# Editing a nanobody against an HPt domain

The starting design is a nanobody that sits against the helices of an HPt domain-containing protein from Planctomycetota, using all three CDR loops and part of its framework. Nothing here is measured in a lab: every structure and every outcome comes from computation.

Target sequence: MEFNINPNHQQQPTNRLVSTYSGDPEIHDLVVEFVREMPHRVRLANEAFMRGDRLRLQFWAHQMHGGAGGYGFLEISKKAAILEKTISTNQPLENIFQALLVVTNLCERASAN

Starting nanobody: QVQLVESGGGSVQAGGSLRLSCAASGVTFPPYIMGWFRQAPGKQREFVAAINEGGDIAYYADSVKGRFTITRDNAKNTMYLQMDSLKPEDTAVYYCNARVQHSEYRSGTYWGQGTQVTVSS

The predicted pose of the binder on its target:
């Protein structure tokens, strides 16, 4: 798992992860809606972690792994797969949280444009 | 505009105590998760502790359980880490982390600048 060892002291709005479908008029509205839901999805994942709800967090990771690529977010799908695996192989809590940080950071930066 | 400012770091002898603070500004309501991470030179950043919005659920890394206590004061938007029975292996830069939900600001994860903790033998 890769972390930014020297994280930005504050998240910068201009560090966007743009969908590979940003220029596709046929699905752009679907990408916009997917991105709009992202803050809520991130909150649900973090709350599942804080409750110790491993099954819900694993399901969340599974859905992001399987779905994010279809909205043009392959990096999110890749990191969600890592999170899913850290949960399914019962890795230590800190490894799970670190994987969750990576995927949720990407989710927070997602952009349709 | 969300800003996290850490304080309370310093040098202490093994067995001593320090209390770190992290003040959040630019939020309209308390961050829904706050936490501490640390990074020693040449090592990966590691989780230390996290606390929920209500302050009633906290998680700790195994290496700090029983020695560290995370708390928060939502009236001040400030989180604390009480570090007791400190060991040289606790030496690291400690980073505050907060997760914020807001429809007008970018929701996201915010980090402080880090505060150095040094524990001497």
């Amino acid at each position: 798992m890769e972390f930014n060892i020297n994280p930005n002291h504050q998240q910068q709005p201009t560090n966007r992860l743009v969908s590979t479908y940003s220029g596709d008029p046929e699905i752009h509205d679907l990408v916009v809606e997917f991105v709009r839901e992202m803050p809520h999805r991130v909150r649900l994942a973090n709350e599942a972690f804080m409750r110790g709800d491993r099954l819900r967090l694993q399901f969340w990771a599974h859905q992001m792994h399987g779905g994010a690529g279809g909205y043009g977010f392959l990096e999110i799908s890749k990191k969600a797969a890592i999170l899913e695996k850290t949960i399914s192989t019962n890795q230590p809590l800190e490894n799970i949280f670190q994987a969750l940080l990576v995927v949720t950071n990407l989710c927070e930066r997602a952009s349709a444009n | 505009q969300v800003q996290l400012v850490e304080s309370g770091g310093g040098s202490v002898q093994a067995g001593g105590s320090l209390r770190l603070s992290c003040a959040a500004s630019g939020v309209t309501f308390p961050p829904y998760i706050m936490g501490w991470f640390r990074q020693a030179p040449g090592k990966q950043r590691e989780f230390v502790a996290a606390i929920n919005e209500g302050g009633d659920i906290a998680y700790y890394a195994d290496s700090v359980k029983g020695r560290f206590t995370i708390t928060r004061d939502n009236a001040k938007n400030t989180m604390y880490l009480q570090m007791d029975s400190l060991k040289p292996e606790d030496t690291a830069v400690y980073y505050c982390n907060a997760r914020v939900q807001h429809s007008e600001y970018r929701s996201g994860t915010y980090w402080g600048q880090g505060t150095q903790v040094t524990v001497s033998s």

Residues are numbered sequentially along each chain, not by an antibody scheme. The nanobody's CDR1 lies over target Arg43, Asn46 and Met50, and CDR2 meets target Phe49, Met50 and Leu93. CDR3 reaches from target Pro39 to Glu108, while framework Phe37, Phe47 and Trp111 together cover target Phe97 and Leu101.

A script picks each edit and applies it to the incumbent, the best design so far, which is also the basis for comparison.

## Arginine in place of Tyr105

What does a positive charge do here in CDR3? It is predicted to be beneficial, and this design becomes the incumbent. The tyrosine has no stable contact, whereas arginine lies against target Arg36, and binder Ser107 gains a hydrogen bond to target Glu108. Neighboring arginines share a charge, so any benefit probably comes from packing or a loop adjustment.

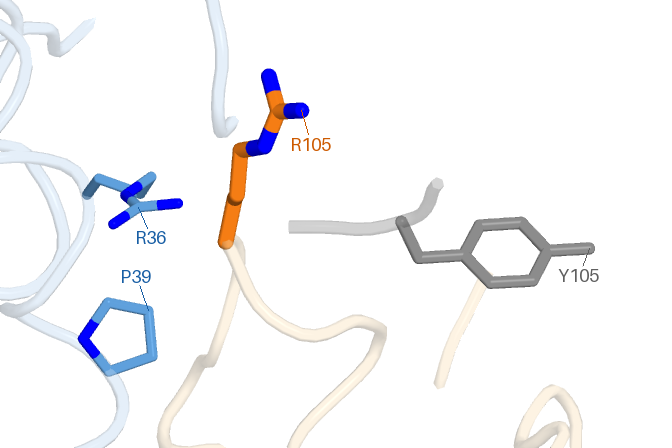
Arginine in place of Tyr105 near target Arg36 and Pro39, with the old binder overlaid on the new pose, the old side chain gray, the new one orange and target residues blue. Throughout, dashed lines are the polar contacts of just the one model drawn; the description keeps to bonds found in a majority of the models.

## Glycine in place of Tyr59

Can this CDR2 position do without a side chain? Predicted affinity is far lower. The tyrosine rests on target Met50 and Leu93, and with glycine the nanobody has no reliable modelled pose. Leaving that hydrophobic patch uncovered is a likely cause.

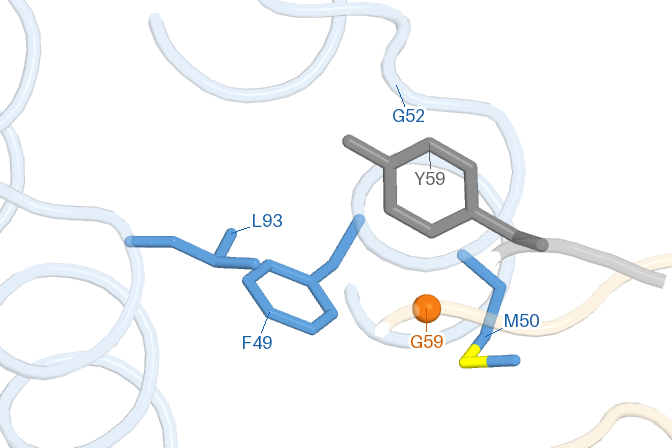
Glycine in place of Tyr59, with target Phe49, Met50, Gly52 and Leu93.

## Methionine in place of Tyr59

What about a flexible, nonpolar side chain? Methionine is expected to help, and the edit is kept. It touches target Met50 and Leu93 just as tyrosine does, but may mold to them better than a rigid ring.

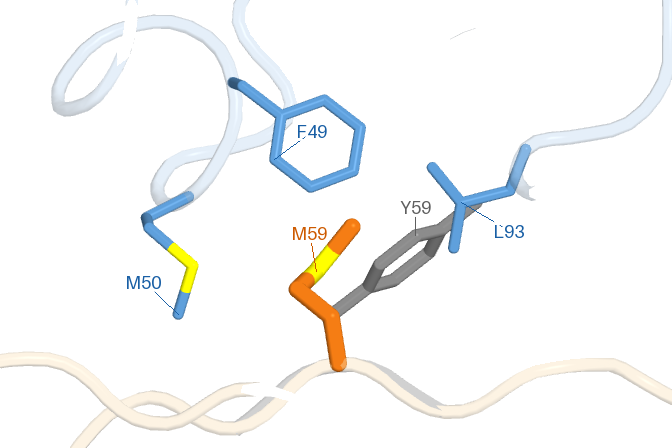
Methionine in place of Tyr59 near target Phe49, Met50 and Leu93, with the old binder overlaid on the new pose.

## Serine in place of Tyr110

Does a smaller residue suit the end of CDR3? The edit is predicted to be deleterious and is dropped. The incumbent's tyrosine has no lasting target contact, serine only grazes target Gln11, and binder Ile57 gains contact with target Met50. These contacts do not explain the loss.

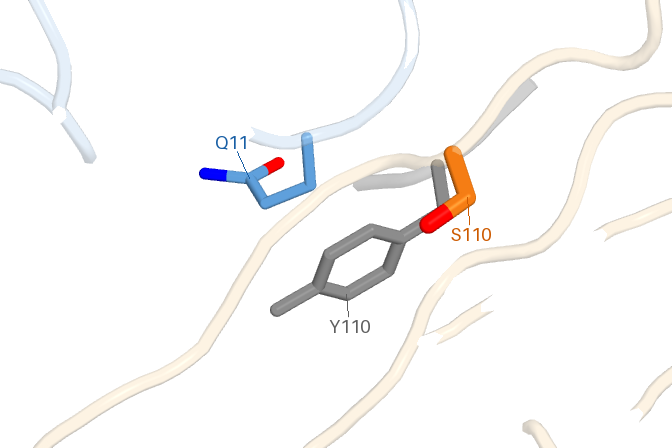
Serine in place of Tyr110, with target Gln11.

## Lysine in place of Arg99

Does the kind of positive side chain matter at the base of CDR3? Predicted affinity is higher with lysine, giving a new incumbent. Arginine hydrogen-bonds to target Asn46 and packs against Asn46, Phe97 and Leu101. Lysine keeps only the packing with Asn46 and Phe97. Elsewhere, binder Ile57 meets target Met50, while binder Ser107 loses its hydrogen bond. The slimmer tip may fit better, though the contacts alone do not show why.

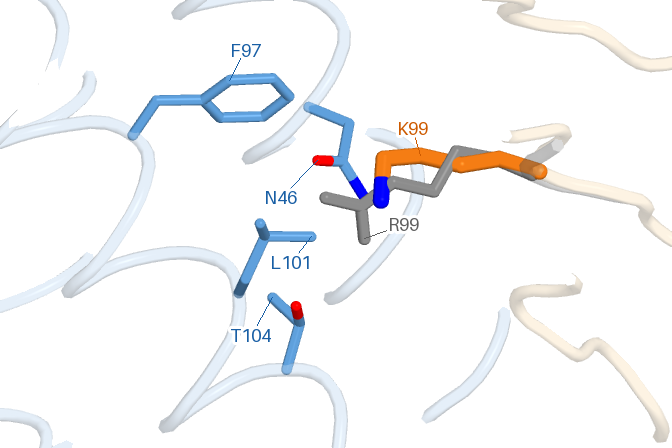
Lysine in place of Arg99, with target Asn46, Phe97, Leu101 and Thr104.

## Lysine in place of Ala50

How does a long, charged residue fare in CDR2? It is expected to hurt badly. Alanine sits against target Met50, and with lysine no dependable pose emerges. Crowding and a buried charge are both plausible reasons.

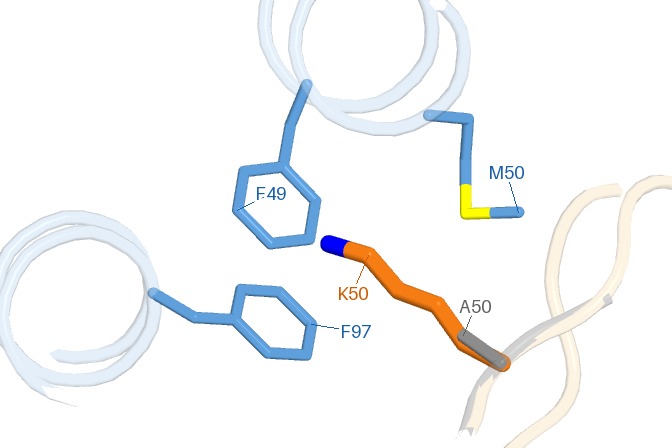
Lysine in place of Ala50, overlaid on the earlier pose, with target Phe49, Met50 and Phe97.

## Valine in place of Ile33

What happens when this CDR1 residue shrinks by one carbon? The edit is predicted to be neutral, so isoleucine stays. Valine keeps target Met50 but no longer reaches target Asn46. Binder Tyr32 picks up that contact, perhaps compensating.

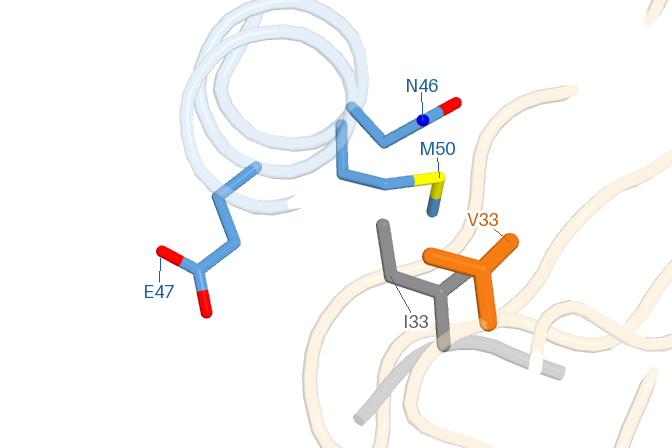
Valine in place of Ile33, with target Asn46, Glu47 and Met50.

## Valine in place of Ser107

Would CDR3 take a hydrophobic residue here? Valine is predicted to be beneficial and is carried forward. Serine packs only against target Pro39, while valine also reaches target Val42 and Glu108. Its branched side chain probably fills this largely nonpolar spot more completely.

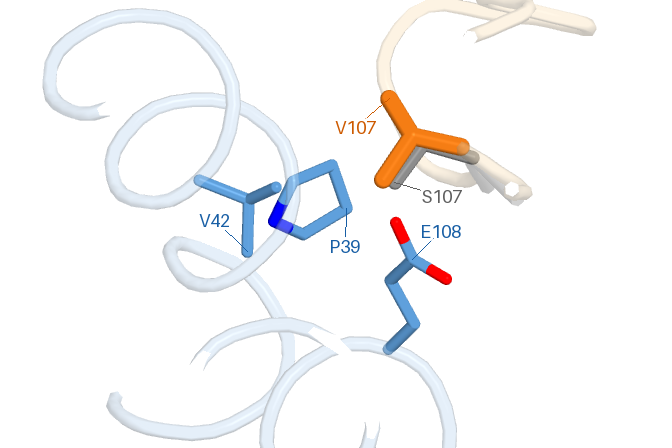
Valine in place of Ser107, with target Pro39, Val42 and Glu108.

## Leucine in place of Ile33

Does moving the branch point matter? Predicted affinity is about the same, and the incumbent stands. Leucine covers target Asn46 and Met50 as isoleucine does, suggesting that the exact shape is not critical.

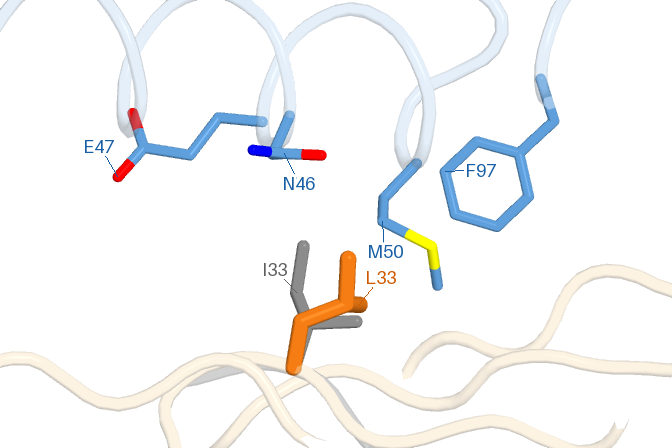
Leucine in place of Ile33, with target Asn46, Glu47, Met50 and Phe97.

## Histidine in place of Arg106

What does swapping this CDR3 arginine for a ring do? It is expected to make little difference and is not kept. Both residues merely brush target Pro39, so there seems to be little to gain or lose.

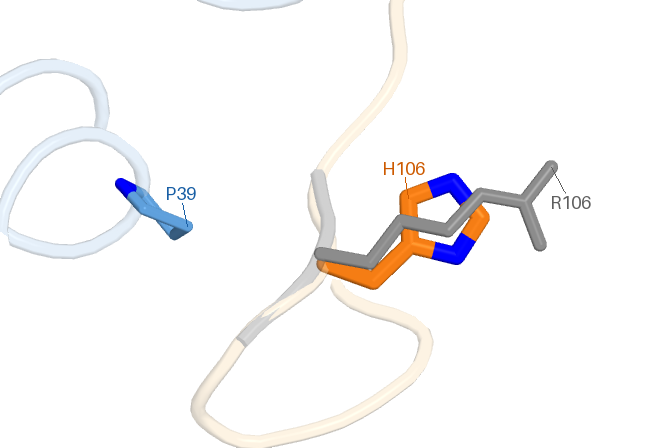
Histidine in place of Arg106, with target Pro39.

## Proline in place of Ala50

Can this CDR2 position hold a rigid ring? Proline is predicted to be neutral, and alanine remains. Both rest on target Met50. Unlike lysine, proline is compact and uncharged, which probably lets it fit.

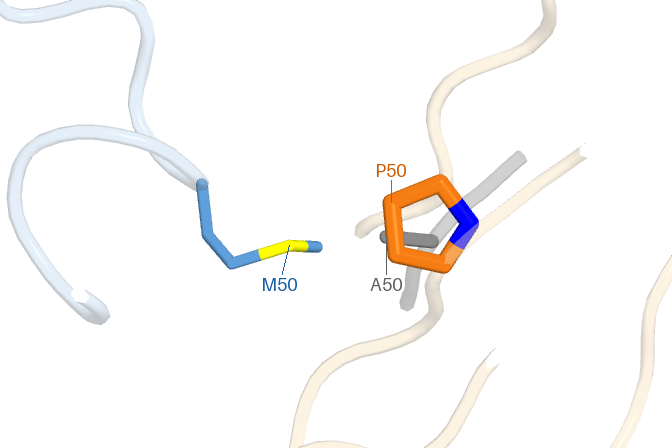
Proline in place of Ala50, with target Met50.

## Phenylalanine in place of Lys99

Would an aromatic residue serve at the base of CDR3? It is predicted to be strongly deleterious. Lysine lies along target Asn46 and Phe97, but the ring meets target Val42 and Thr104 instead, and binder Val107 loses Val42. The ring appears to intrude on the valine's space.

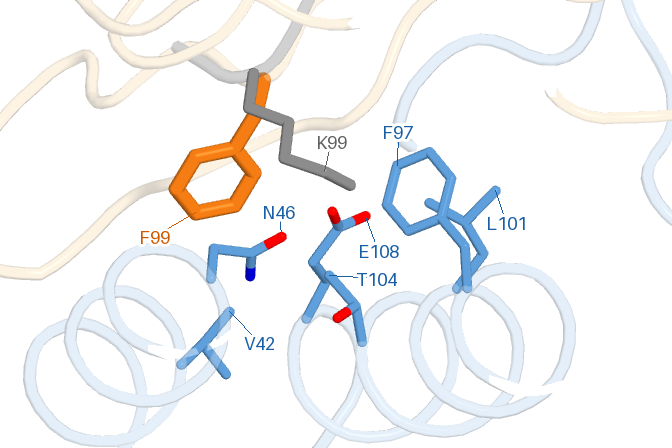
Phenylalanine in place of Lys99, with target Val42, Asn46, Phe97, Leu101, Thr104 and Glu108.

## Asparagine in place of Thr109

Can one polar CDR3 residue stand in for another? Predicted affinity falls sharply. Threonine hydrogen-bonds to target Glu108 through both backbone and side chain, while asparagine hardly reaches it. The pairing probably depends on the precise placement of threonine's hydroxyl.

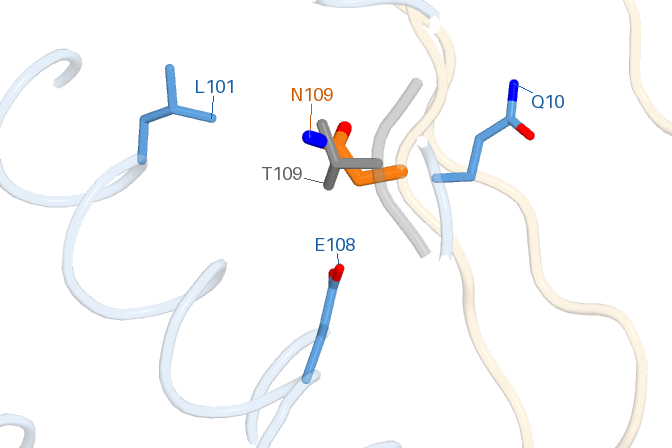
Asparagine in place of Thr109, with target Gln10, Leu101 and Glu108.

## Serine in place of Gly108

What does adding a hydroxyl to this stretch of CDR3 do? No real change in affinity is expected, so glycine stays. Glycine skims target Glu108, whereas serine packs against target Gln12 and hydrogen-bonds to it. A bond at the interface's edge may be worth little when water competes for it.

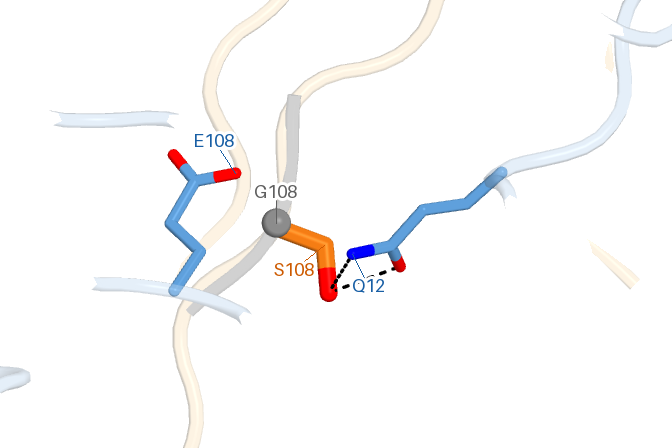
Serine in place of Gly108, with target Gln12 and Glu108.

## Tyrosine in place of Met59

How does the original residue fare in the current incumbent? The reversal is expected to hurt, so methionine stays. Both side chains touch target Phe49, Met50 and Leu93, but with tyrosine, binder Ile57 loses target Met50. The result agrees with the earlier comparison and again suggests a subtle difference in fit.

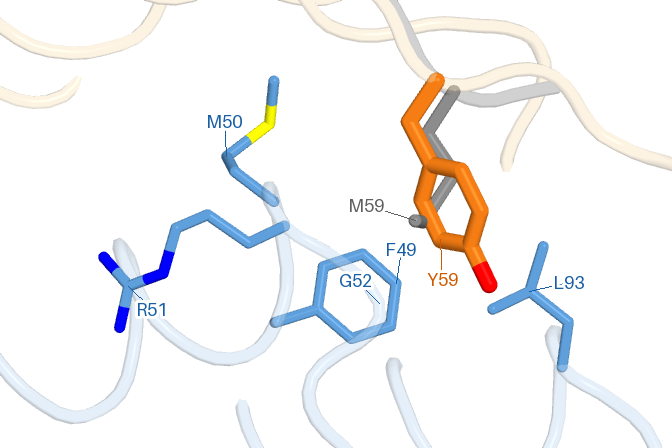
Tyrosine in place of Met59, with target Phe49, Met50, Arg51, Gly52 and Leu93.

## Glycine in place of Tyr32

Can CDR1 spare its aromatic ring? Predicted affinity is much lower without it. Tyrosine packs against target Arg43, plausibly an attraction between ring and positive charge, while glycine makes no stable contact. Other contacts shift too, with binder Val107 losing target Val42, so the ring may also help seat the nanobody.

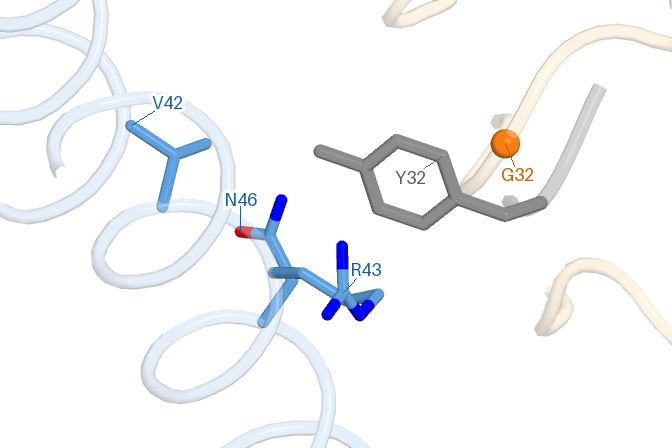
Glycine in place of Tyr32, with target Val42, Arg43 and Asn46.

## Threonine in place of Lys99

What about a short, polar residue at this position? It is expected to hurt greatly. Threonine gives up lysine's packing with target Asn46 and Phe97, only grazing target Val42 and Asn46. Taken with arginine and phenylalanine, this suggests a need for a long, flexible side chain, and possibly for its charge.

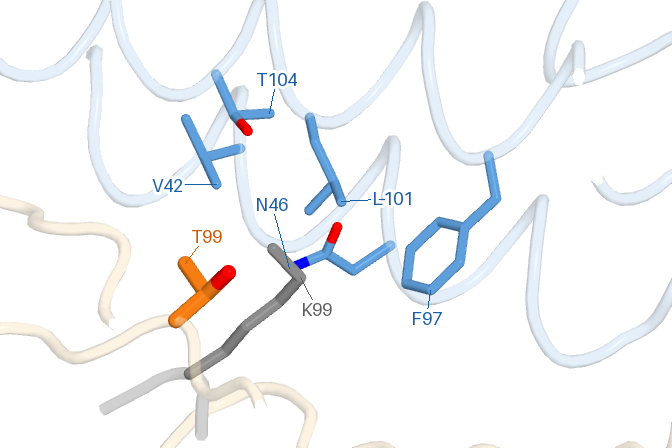
Threonine in place of Lys99, with target Val42, Asn46, Phe97, Leu101 and Thr104.

## Tryptophan in place of Ile33

How does a much larger residue do in CDR1? Tryptophan is predicted to be highly deleterious. It adds target Phe49 and Phe97 to isoleucine's Asn46 and Met50. However, binder Phe47 and Ala61 lose target Glu94, and binder Lys99 loses Phe97. The bulky ring probably wedges the surfaces apart.

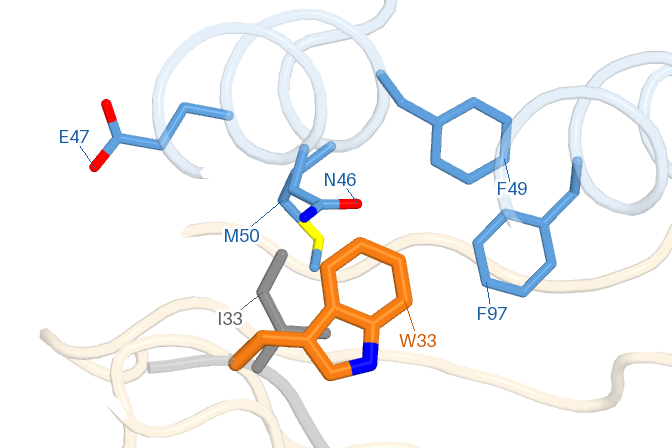
Tryptophan in place of Ile33, with target Asn46, Glu47, Phe49, Met50 and Phe97.

## What the target wants

The best design carries four edits: arginine in place of Tyr105, methionine in place of Tyr59, lysine in place of Arg99 and valine in place of Ser107. Its predicted affinity is far higher than the starting design's, and its interface is modelled with confidence.

Final nanobody: QVQLVESGGGSVQAGGSLRLSCAASGVTFPPYIMGWFRQAPGKQREFVAAINEGGDIAMYADSVKGRFTITRDNAKNTMYLQMDSLKPEDTAVYYCNAKVQHSERRVGTYWGQGTQVTVSS

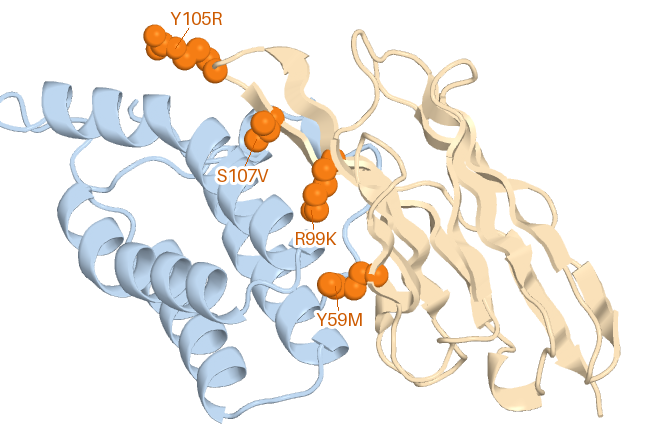
The final complex, with the target pale blue, the binder pale orange and the side chains that differ from the start as orange spheres.

The predictions favor close-fitting hydrophobic cover around target Phe49, Met50 and Leu93: methionine at binder position 59, a medium aliphatic residue at 33 and a compact one at 50. The unedited framework residues Phe37, Phe47 and Trp111 continue that cover over target Phe97 and Leu101.

In CDR3, they favor lysine at 99 along target Asn46 and Phe97, valine at 107 against target Pro39 and Val42, threonine at 109 bonded to target Glu108, and arginine at 105. Target Arg43 is best met by keeping binder Tyr32, joined in the final model by a salt bridge from binder Glu53 and a hydrogen bond from binder Gln101. Binder positions 106 and 108 tolerate the edits tried.

The predictions disfavor stripping the side chain from binder position 32 or 59, shrinking 99 or 110, and putting asparagine at 109. They also disfavor crowding the center with tryptophan at 33, lysine at 50 or phenylalanine at 99, even when the larger residue touches more of the target.